# Recognition of a Clostridial DUF2004 Protein by a Nanobody

The target is a DUF2004 domain-containing protein from Clostridia.

Target sequence: MNITEILNILDENNLSEIEELRSEEDLLLVKFYFDFDEDVLNAAKAYANEESDYEFESIEWIKEYFIPYLYDFANDEVLSIIEEIVDELDVSGEIMAFQMDSNNSNYVQFMALFTNGLDDITIEEVVKDFI

Starting nanobody, numbered sequentially along the chain: QVQLQESGGGLVQAGESLRLSCAASGGTLTAYNMGWFRQAPGKEREFVASITAVFGRTYAMDFVKGRFTISRDNSKNTLYLQMNSLKPEDTAVYYCAAASPGSVYRSESAYAYWGQGTQVTVSS

Folding the sequences together gives this model.
Amino acid sequence: MNITEILNILDENNLSEIEELRSEEDLLLVKFYFDFDEDVLNAAKAYANEESDYEFESIEWIKEYFIPYLYDFANDEVLSIIEEIVDELDVSGEIMAFQMDSNNSNYVQFMALFTNGLDDITIEEVVKDFI
Amino acid sequence: QVQLQESGGGLVQAGESLRLSCAASGGTLTAYNMGWFRQAPGKEREFVASITAVFGRTYAMDFVKGRFTISRDNSKNTLYLQMNSLKPEDTAVYYCAAASPGSVYRSESAYAYWGQGTQVTVSS
Repeated sequence: MNITEILNILDENNLSEIEELRSEEDLLLVKFYFDFDEDVLNAAKAYANEESDYEFESIEWIKEYFIPYLYDFANDEVLSIIEEIVDELDVSGEIMAFQMDSNNSNYVQFMALFTNGLDDITIEEVVKDFI
Repeated sequence: QVQLQESGGGLVQAGESLRLSCAASGGTLTAYNMGWFRQAPGKEREFVASITAVFGRTYAMDFVKGRFTISRDNSKNTLYLQMNSLKPEDTAVYYCAAASPGSVYRSESAYAYWGQGTQVTVSS
């Protein structure tokens, strides 16, 4: 498995603070962050205002609309990058997003698991040692 | 805390169609990644299809691809599974489930909230 090229693709797609947590010939677990820019934060606010009857920045507005928008946006962007790696390098890839800090909605932390020929290994099993 | 209730199961003949519904209460459906699972007699529960929280990307396993379609109606707070060209192998209890955003798409362990299930029986 070409671990160096996996890491290069992650870096070229502006994922930040990329850290190898476990690195073996046919298994790579990495941690990184997806950072929201102001345009995305404003889009999440517009979605929450448009789609909900809750008051701006109420608990329900944040929990049921604003935060789910940000997670789903981050998942879509990160999964698109993972799919590029999977297709180009003929590997398997999984992602896991972590709970956002209640005081900081500017990023989502991810872990990604890349494998080659390891059909019985899941990201949930591998990440246990690191959470 | 979201609560989920499936309906629409029943007995049908091979080649027929069914539409399953999953009504959500106590939470907004678009706050969760939603999935359908099934459990045939004597087998482990298996992932069927999922839809992402806000942008609605869908995934389905190869064994149902082109036959089953996951969808939702946000105004009714309801998830659906349209099942076409049913086969006897599709006989199972079908469950809807909800996961917090950012969970692994196909893993049962990512889903925190589950319905009680609805029986689908396909006769040959």

The structures and binding outcomes described here are all predictions, with no experimental measurement behind them.

## Step 1: S107R

For this binder, S107R is predicted to be binding-neutral. In CDR3, serine hydrogen-bonds to target E124, whereas arginine forms salt bridges with target E94 and E124 and rests against T122. The cost of desolvating and ordering a long, charged side chain may offset these gains. The starting design remains the incumbent, the best so far.

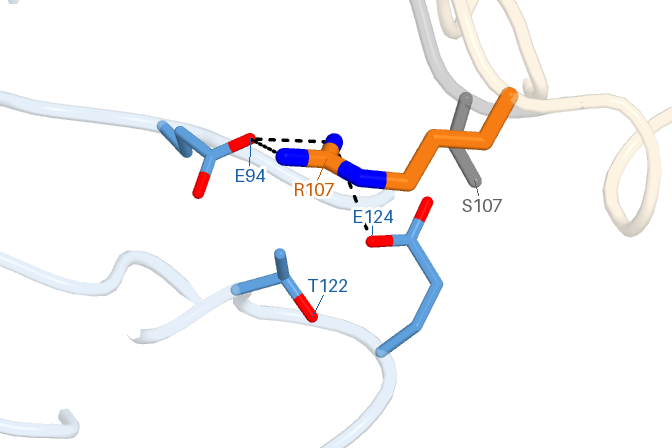
S107R near target E94, T122 and E124, with the old side chain gray, the new one orange and target residues blue. These views use one predicted model apiece and draw its polar contacts as dashes; the text goes by what most predictions agree on, which may be fewer bonds.

## Step 2: V54I

Carrying V54I, the modelled complex appears less stable than the incumbent. This CDR2 valine nestles against target Y47, P68, Y69 and D72, and its backbone hydrogen-bonds to D72. With isoleucine, the binder cannot be placed reliably, suggesting little room for even one more carbon. Valine stays.

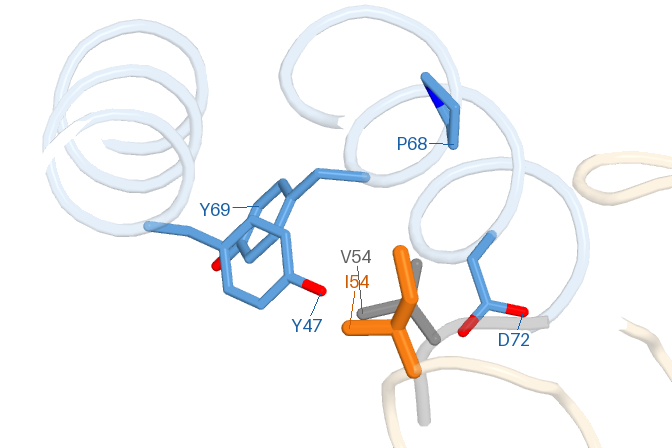
V54I beside target Y47, P68, Y69 and D72.

## Step 3: V54Y and V104H

For the variant combining V54Y and V104H, predicted binding deteriorates sharply. Polar aromatic rings replace both the CDR2 valine and a CDR3 valine that touches target M96. Crowding is plausible, but the binding geometry becomes uncertain and neither mutation can be blamed alone. Both are discarded.

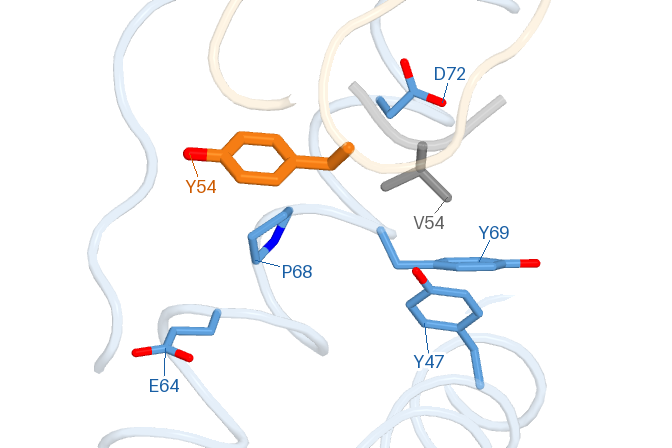
V54Y beside target Y47, E64, P68, Y69 and D72.

## Step 4: S109G

With the incumbent as the baseline, S109G leaves predicted affinity about level. The CDR3 serine only grazes target E124, and glycine makes no lasting contact, so little seems to be at stake. The incumbent stands.

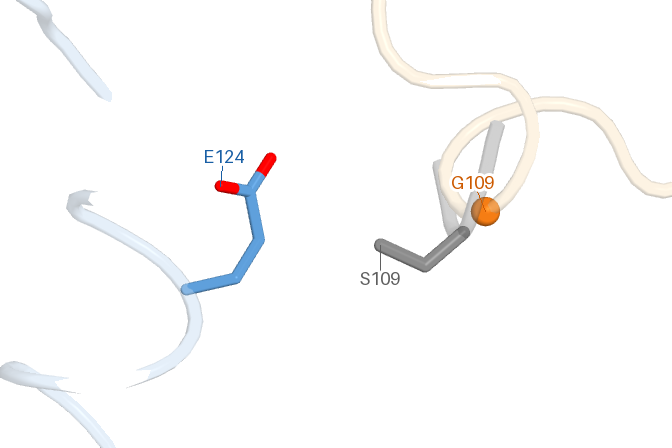
S109G near target E124.

## Step 5: Y105S

Following Y105S, the complex shows improved predicted binding. CDR3 gives up tyrosine's packing against target L79 and gains a serine hydrogen bond to target E124, while binder V104 settles against target N75. Removing the bulky ring may let the loop sit more comfortably. This variant becomes the incumbent.

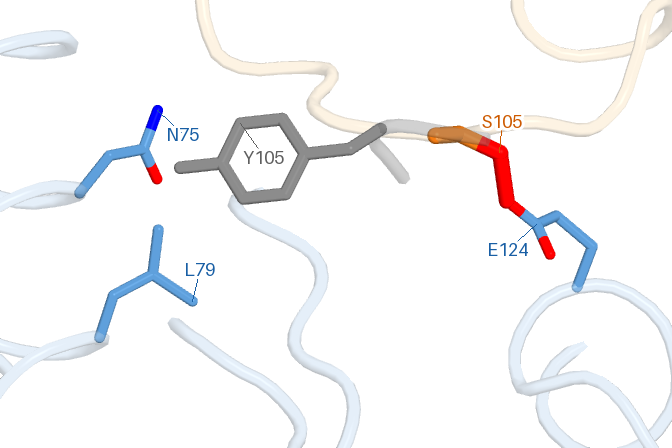
Y105S among target N75, L79 and E124.

## Step 6: V104F

For this binder, V104F is predicted to hinder binding. Valine lies against target N75, whereas phenylalanine reaches target L79 and I95, and binder P101 gains contact with target P68. These reasonable hydrophobic pairings do not explain the decline. Valine is retained.

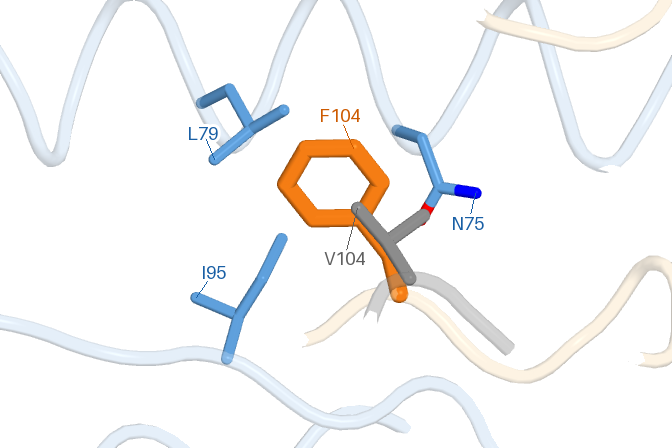
V104F among target N75, L79 and I95.

## Step 7: V54S

Carrying V54S, the modelled complex appears far less stable than the incumbent, and no dependable binding geometry emerges. Small, polar serine probably cannot replace valine's nonpolar packing against the rings of target Y47, P68 and Y69. The mutation is dropped.

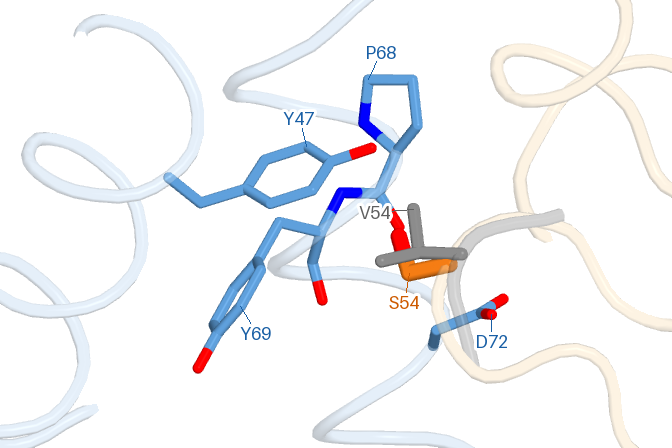
V54S, overlaid on the incumbent's pose, with target Y47, P68, Y69 and D72.

## Step 8: S105V

For the S105V variant, predicted binding persists essentially unchanged. Position 105 loses its hydrogen bond to target E124, but binder S107 supplies one instead. Binder V104 leaves target N75, while binder P101 meets target P68. These exchanges may cancel, or the earlier gain may owe more to removing tyrosine than to adding serine. The incumbent keeps S105.

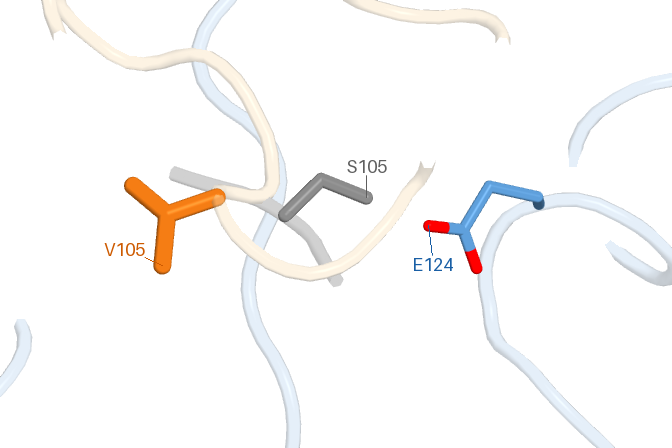
S105V near target E124.

## Step 9: F55L

Relative to the incumbent, F55L greatly lowers predicted affinity. The CDR2 phenylalanine lies against target Y69, D72 and F73, with a backbone hydrogen bond to D72. Leucine is also hydrophobic, yet leaves the binder's placement unresolved, which suggests that this patch needs a broad aromatic face. Phenylalanine stays.

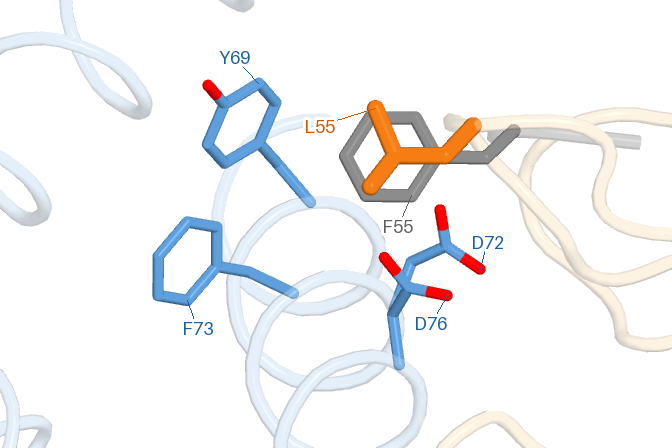
F55L beside target Y69, D72, F73 and D76.

## Step 10: S107D

Following S107D, the complex shows impaired predicted binding. Both side chains touch target E124, but aspartate brings a negative charge next to that carboxylate. Repulsion probably outweighs a new contact between binder P101 and target P68, and the mutation is set aside.

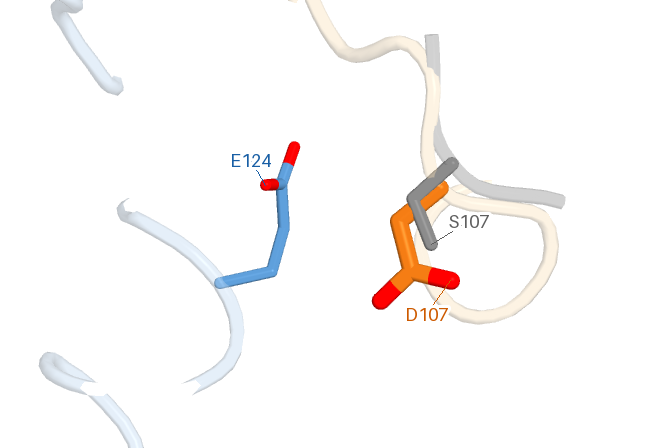
S107D near target E124.

## Step 11: G102A

For this binder, G102A is predicted to help binding greatly. The CDR3 glycine merely brushes target Y71, N75 and A97. Alanine packs against Y71 and makes a backbone hydrogen bond to N75. Neighbouring binder P101 adds its own backbone bond to target N75 and contacts target P68. The methyl group plausibly fills a small gap while steadying the loop in a shape suited to these bonds. The new incumbent carries Y105S and G102A.

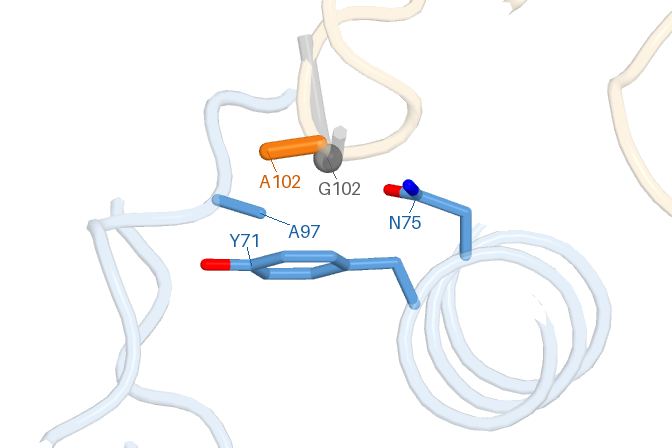
G102A among target Y71, N75 and A97.

## Step 12: T28I and S107R

Carrying T28I and S107R, the modelled complex appears more stable than the incumbent. In CDR1, threonine's hydrogen bond to target E64 gives way to isoleucine packing against target E64 and Y65. Binder S107, by now without a steady partner, becomes an arginine that forms salt bridges with target E94 and E124 and touches T122.

S107R alone is neutral in step 1, which hints at a role for isoleucine, but CDR3 has since changed and the credit cannot be assigned. Both mutations join the incumbent.

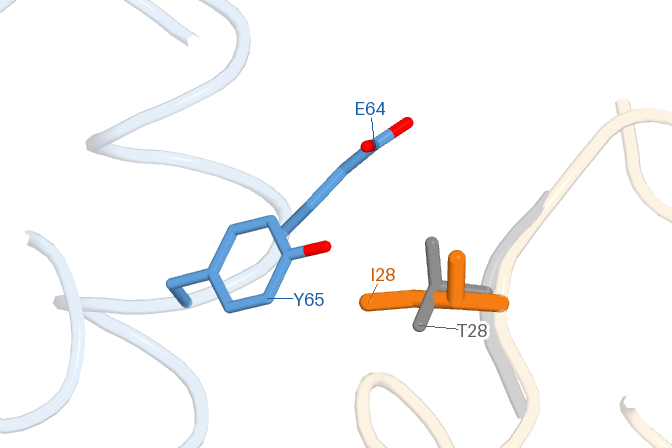
T28I beside target E64 and Y65.

## Step 13: A53K

For the A53K variant, predicted binding deteriorates severely. The CDR2 alanine makes only glancing contact with target D72. Lysine could in principle pair with that acid, yet the variant has no well-defined bound position. Its long side chain may disturb the seating of binder V54 and F55. Alanine stays.

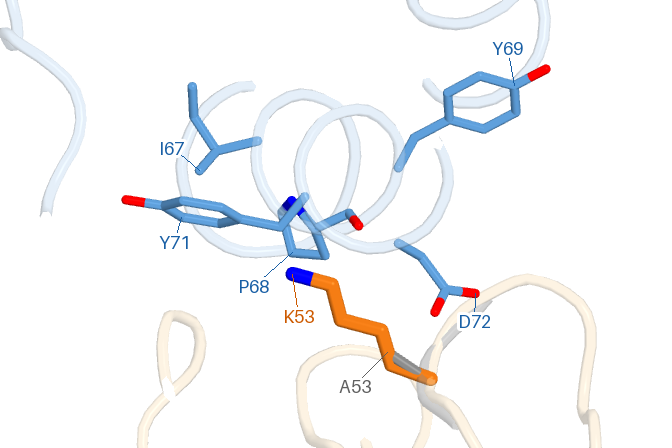
A53K, overlaid on the incumbent's pose, with target I67, P68, Y69, Y71 and D72.

## Step 14: F55D

With the incumbent as the baseline, F55D sharply lowers predicted affinity and leaves the binder's orientation uncertain. Aspartate removes the ring that meets target Y69 and F73 and would put negative charge near target D72. Both effects may contribute, and the incumbent is unchanged.

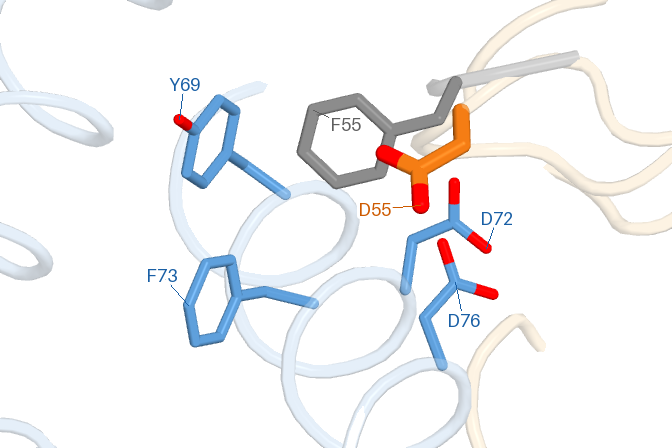
F55D, overlaid on the incumbent's pose, with target Y69, D72, F73 and D76.

## Step 15: S105T

Following S105T, the complex shows about the same predicted binding. The incumbent's serine now only skims target E124. Threonine hydrogen-bonds to it, while binder V54 loses its packing against target D72. This hydrogen bond again seems not to be decisive, and serine is kept.

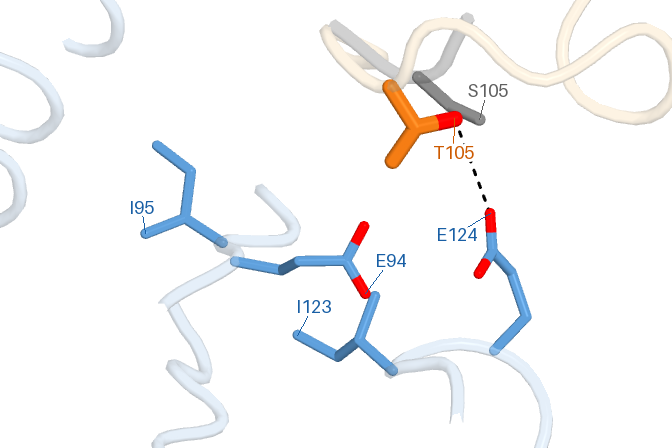
S105T among target E94, I95, I123 and E124.

## Step 16: V54L and S105D

For this binder, V54L and S105D together are predicted to hinder binding severely, and no reliable arrangement of the complex emerges. Leucine may fit poorly in valine's place against target Y47, P68 and Y69, and aspartate may repel target E124. Their effects cannot be separated, and neither is carried forward.

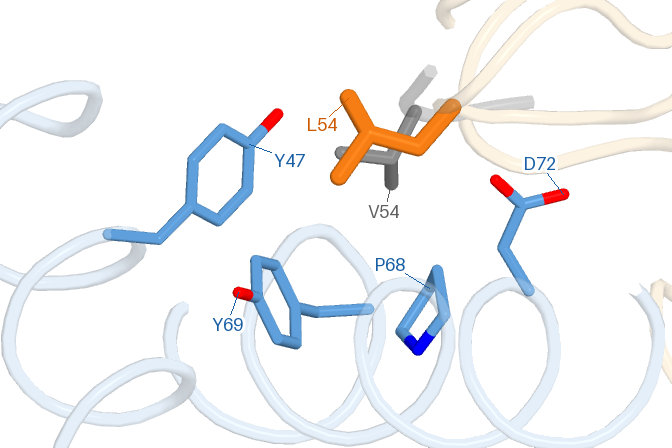
V54L beside target Y47, P68, Y69 and D72.

## Step 17: G56Y

Carrying G56Y, the modelled complex appears less stable than the incumbent. Neither glycine nor tyrosine at this CDR2 position makes much contact with target D72, but other contacts shift. Binder T30 gains a hydrogen bond to the target's E64 backbone and packs against target Y65. Binder I28 loses that tyrosine, and binder P101 loses its backbone bond to target N75. The harm may therefore come indirectly, from reseating the loops. Glycine stays.

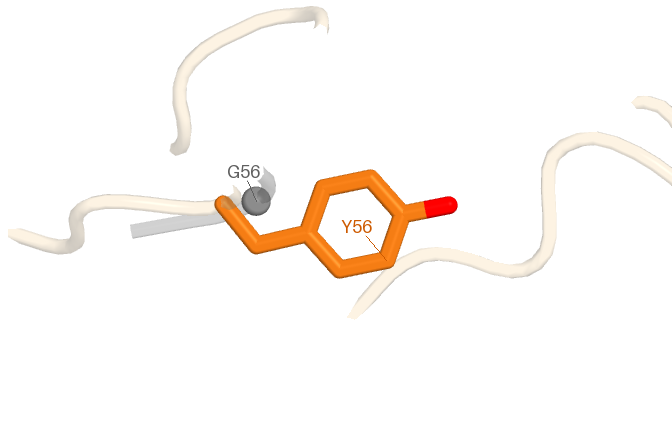
G56Y, with no target residue close enough to be drawn.

## The resulting design

The best design overall is the incumbent from step 12, carrying T28I, G102A, Y105S and S107R. It is predicted to bind far better than the starting nanobody, and its interface is modelled with confidence.

Final sequence: QVQLQESGGGLVQAGESLRLSCAASGGILTAYNMGWFRQAPGKEREFVASITAVFGRTYAMDFVKGRFTISRDNSKNTLYLQMNSLKPEDTAVYYCAAASPASVSRRESAYAYWGQGTQVTVSS

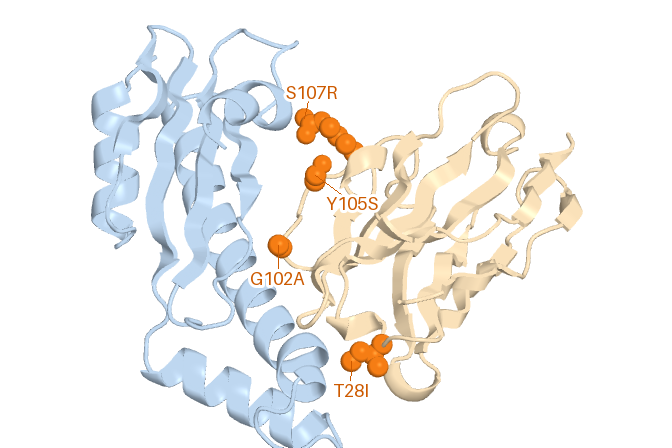
The final complex, with the target pale blue, the binder pale orange and the side chains changed from the start shown as orange spheres.

## What this target wants from a binder

The predictions favor a closely fitted CDR2 against the target's helical face. Binder position 54 calls for compact, nonpolar valine against target Y47, P68 and Y69, and position 55 for an aromatic ring against target Y69 and F73. Both hydrogen-bond through the backbone to target D72. Binder R57 pairs with target D76, although no mutation tests its importance.

In CDR3, the favored alanine at 102 meets target Y71 and joins binder P101 in backbone bonding to target N75. Valine is preferred to phenylalanine at 104, and small side chains suit 105, where serine, threonine and valine fare alike. Isoleucine at 28, against target E64 and Y65, and arginine at 107, facing target E94 and E124, are favored as a pair.

The predictions argue against resizing binder V54, removing the ring at 55, introducing bulk such as lysine at 53 or tyrosine at 56, and placing negative charge beside the target's acidic residues.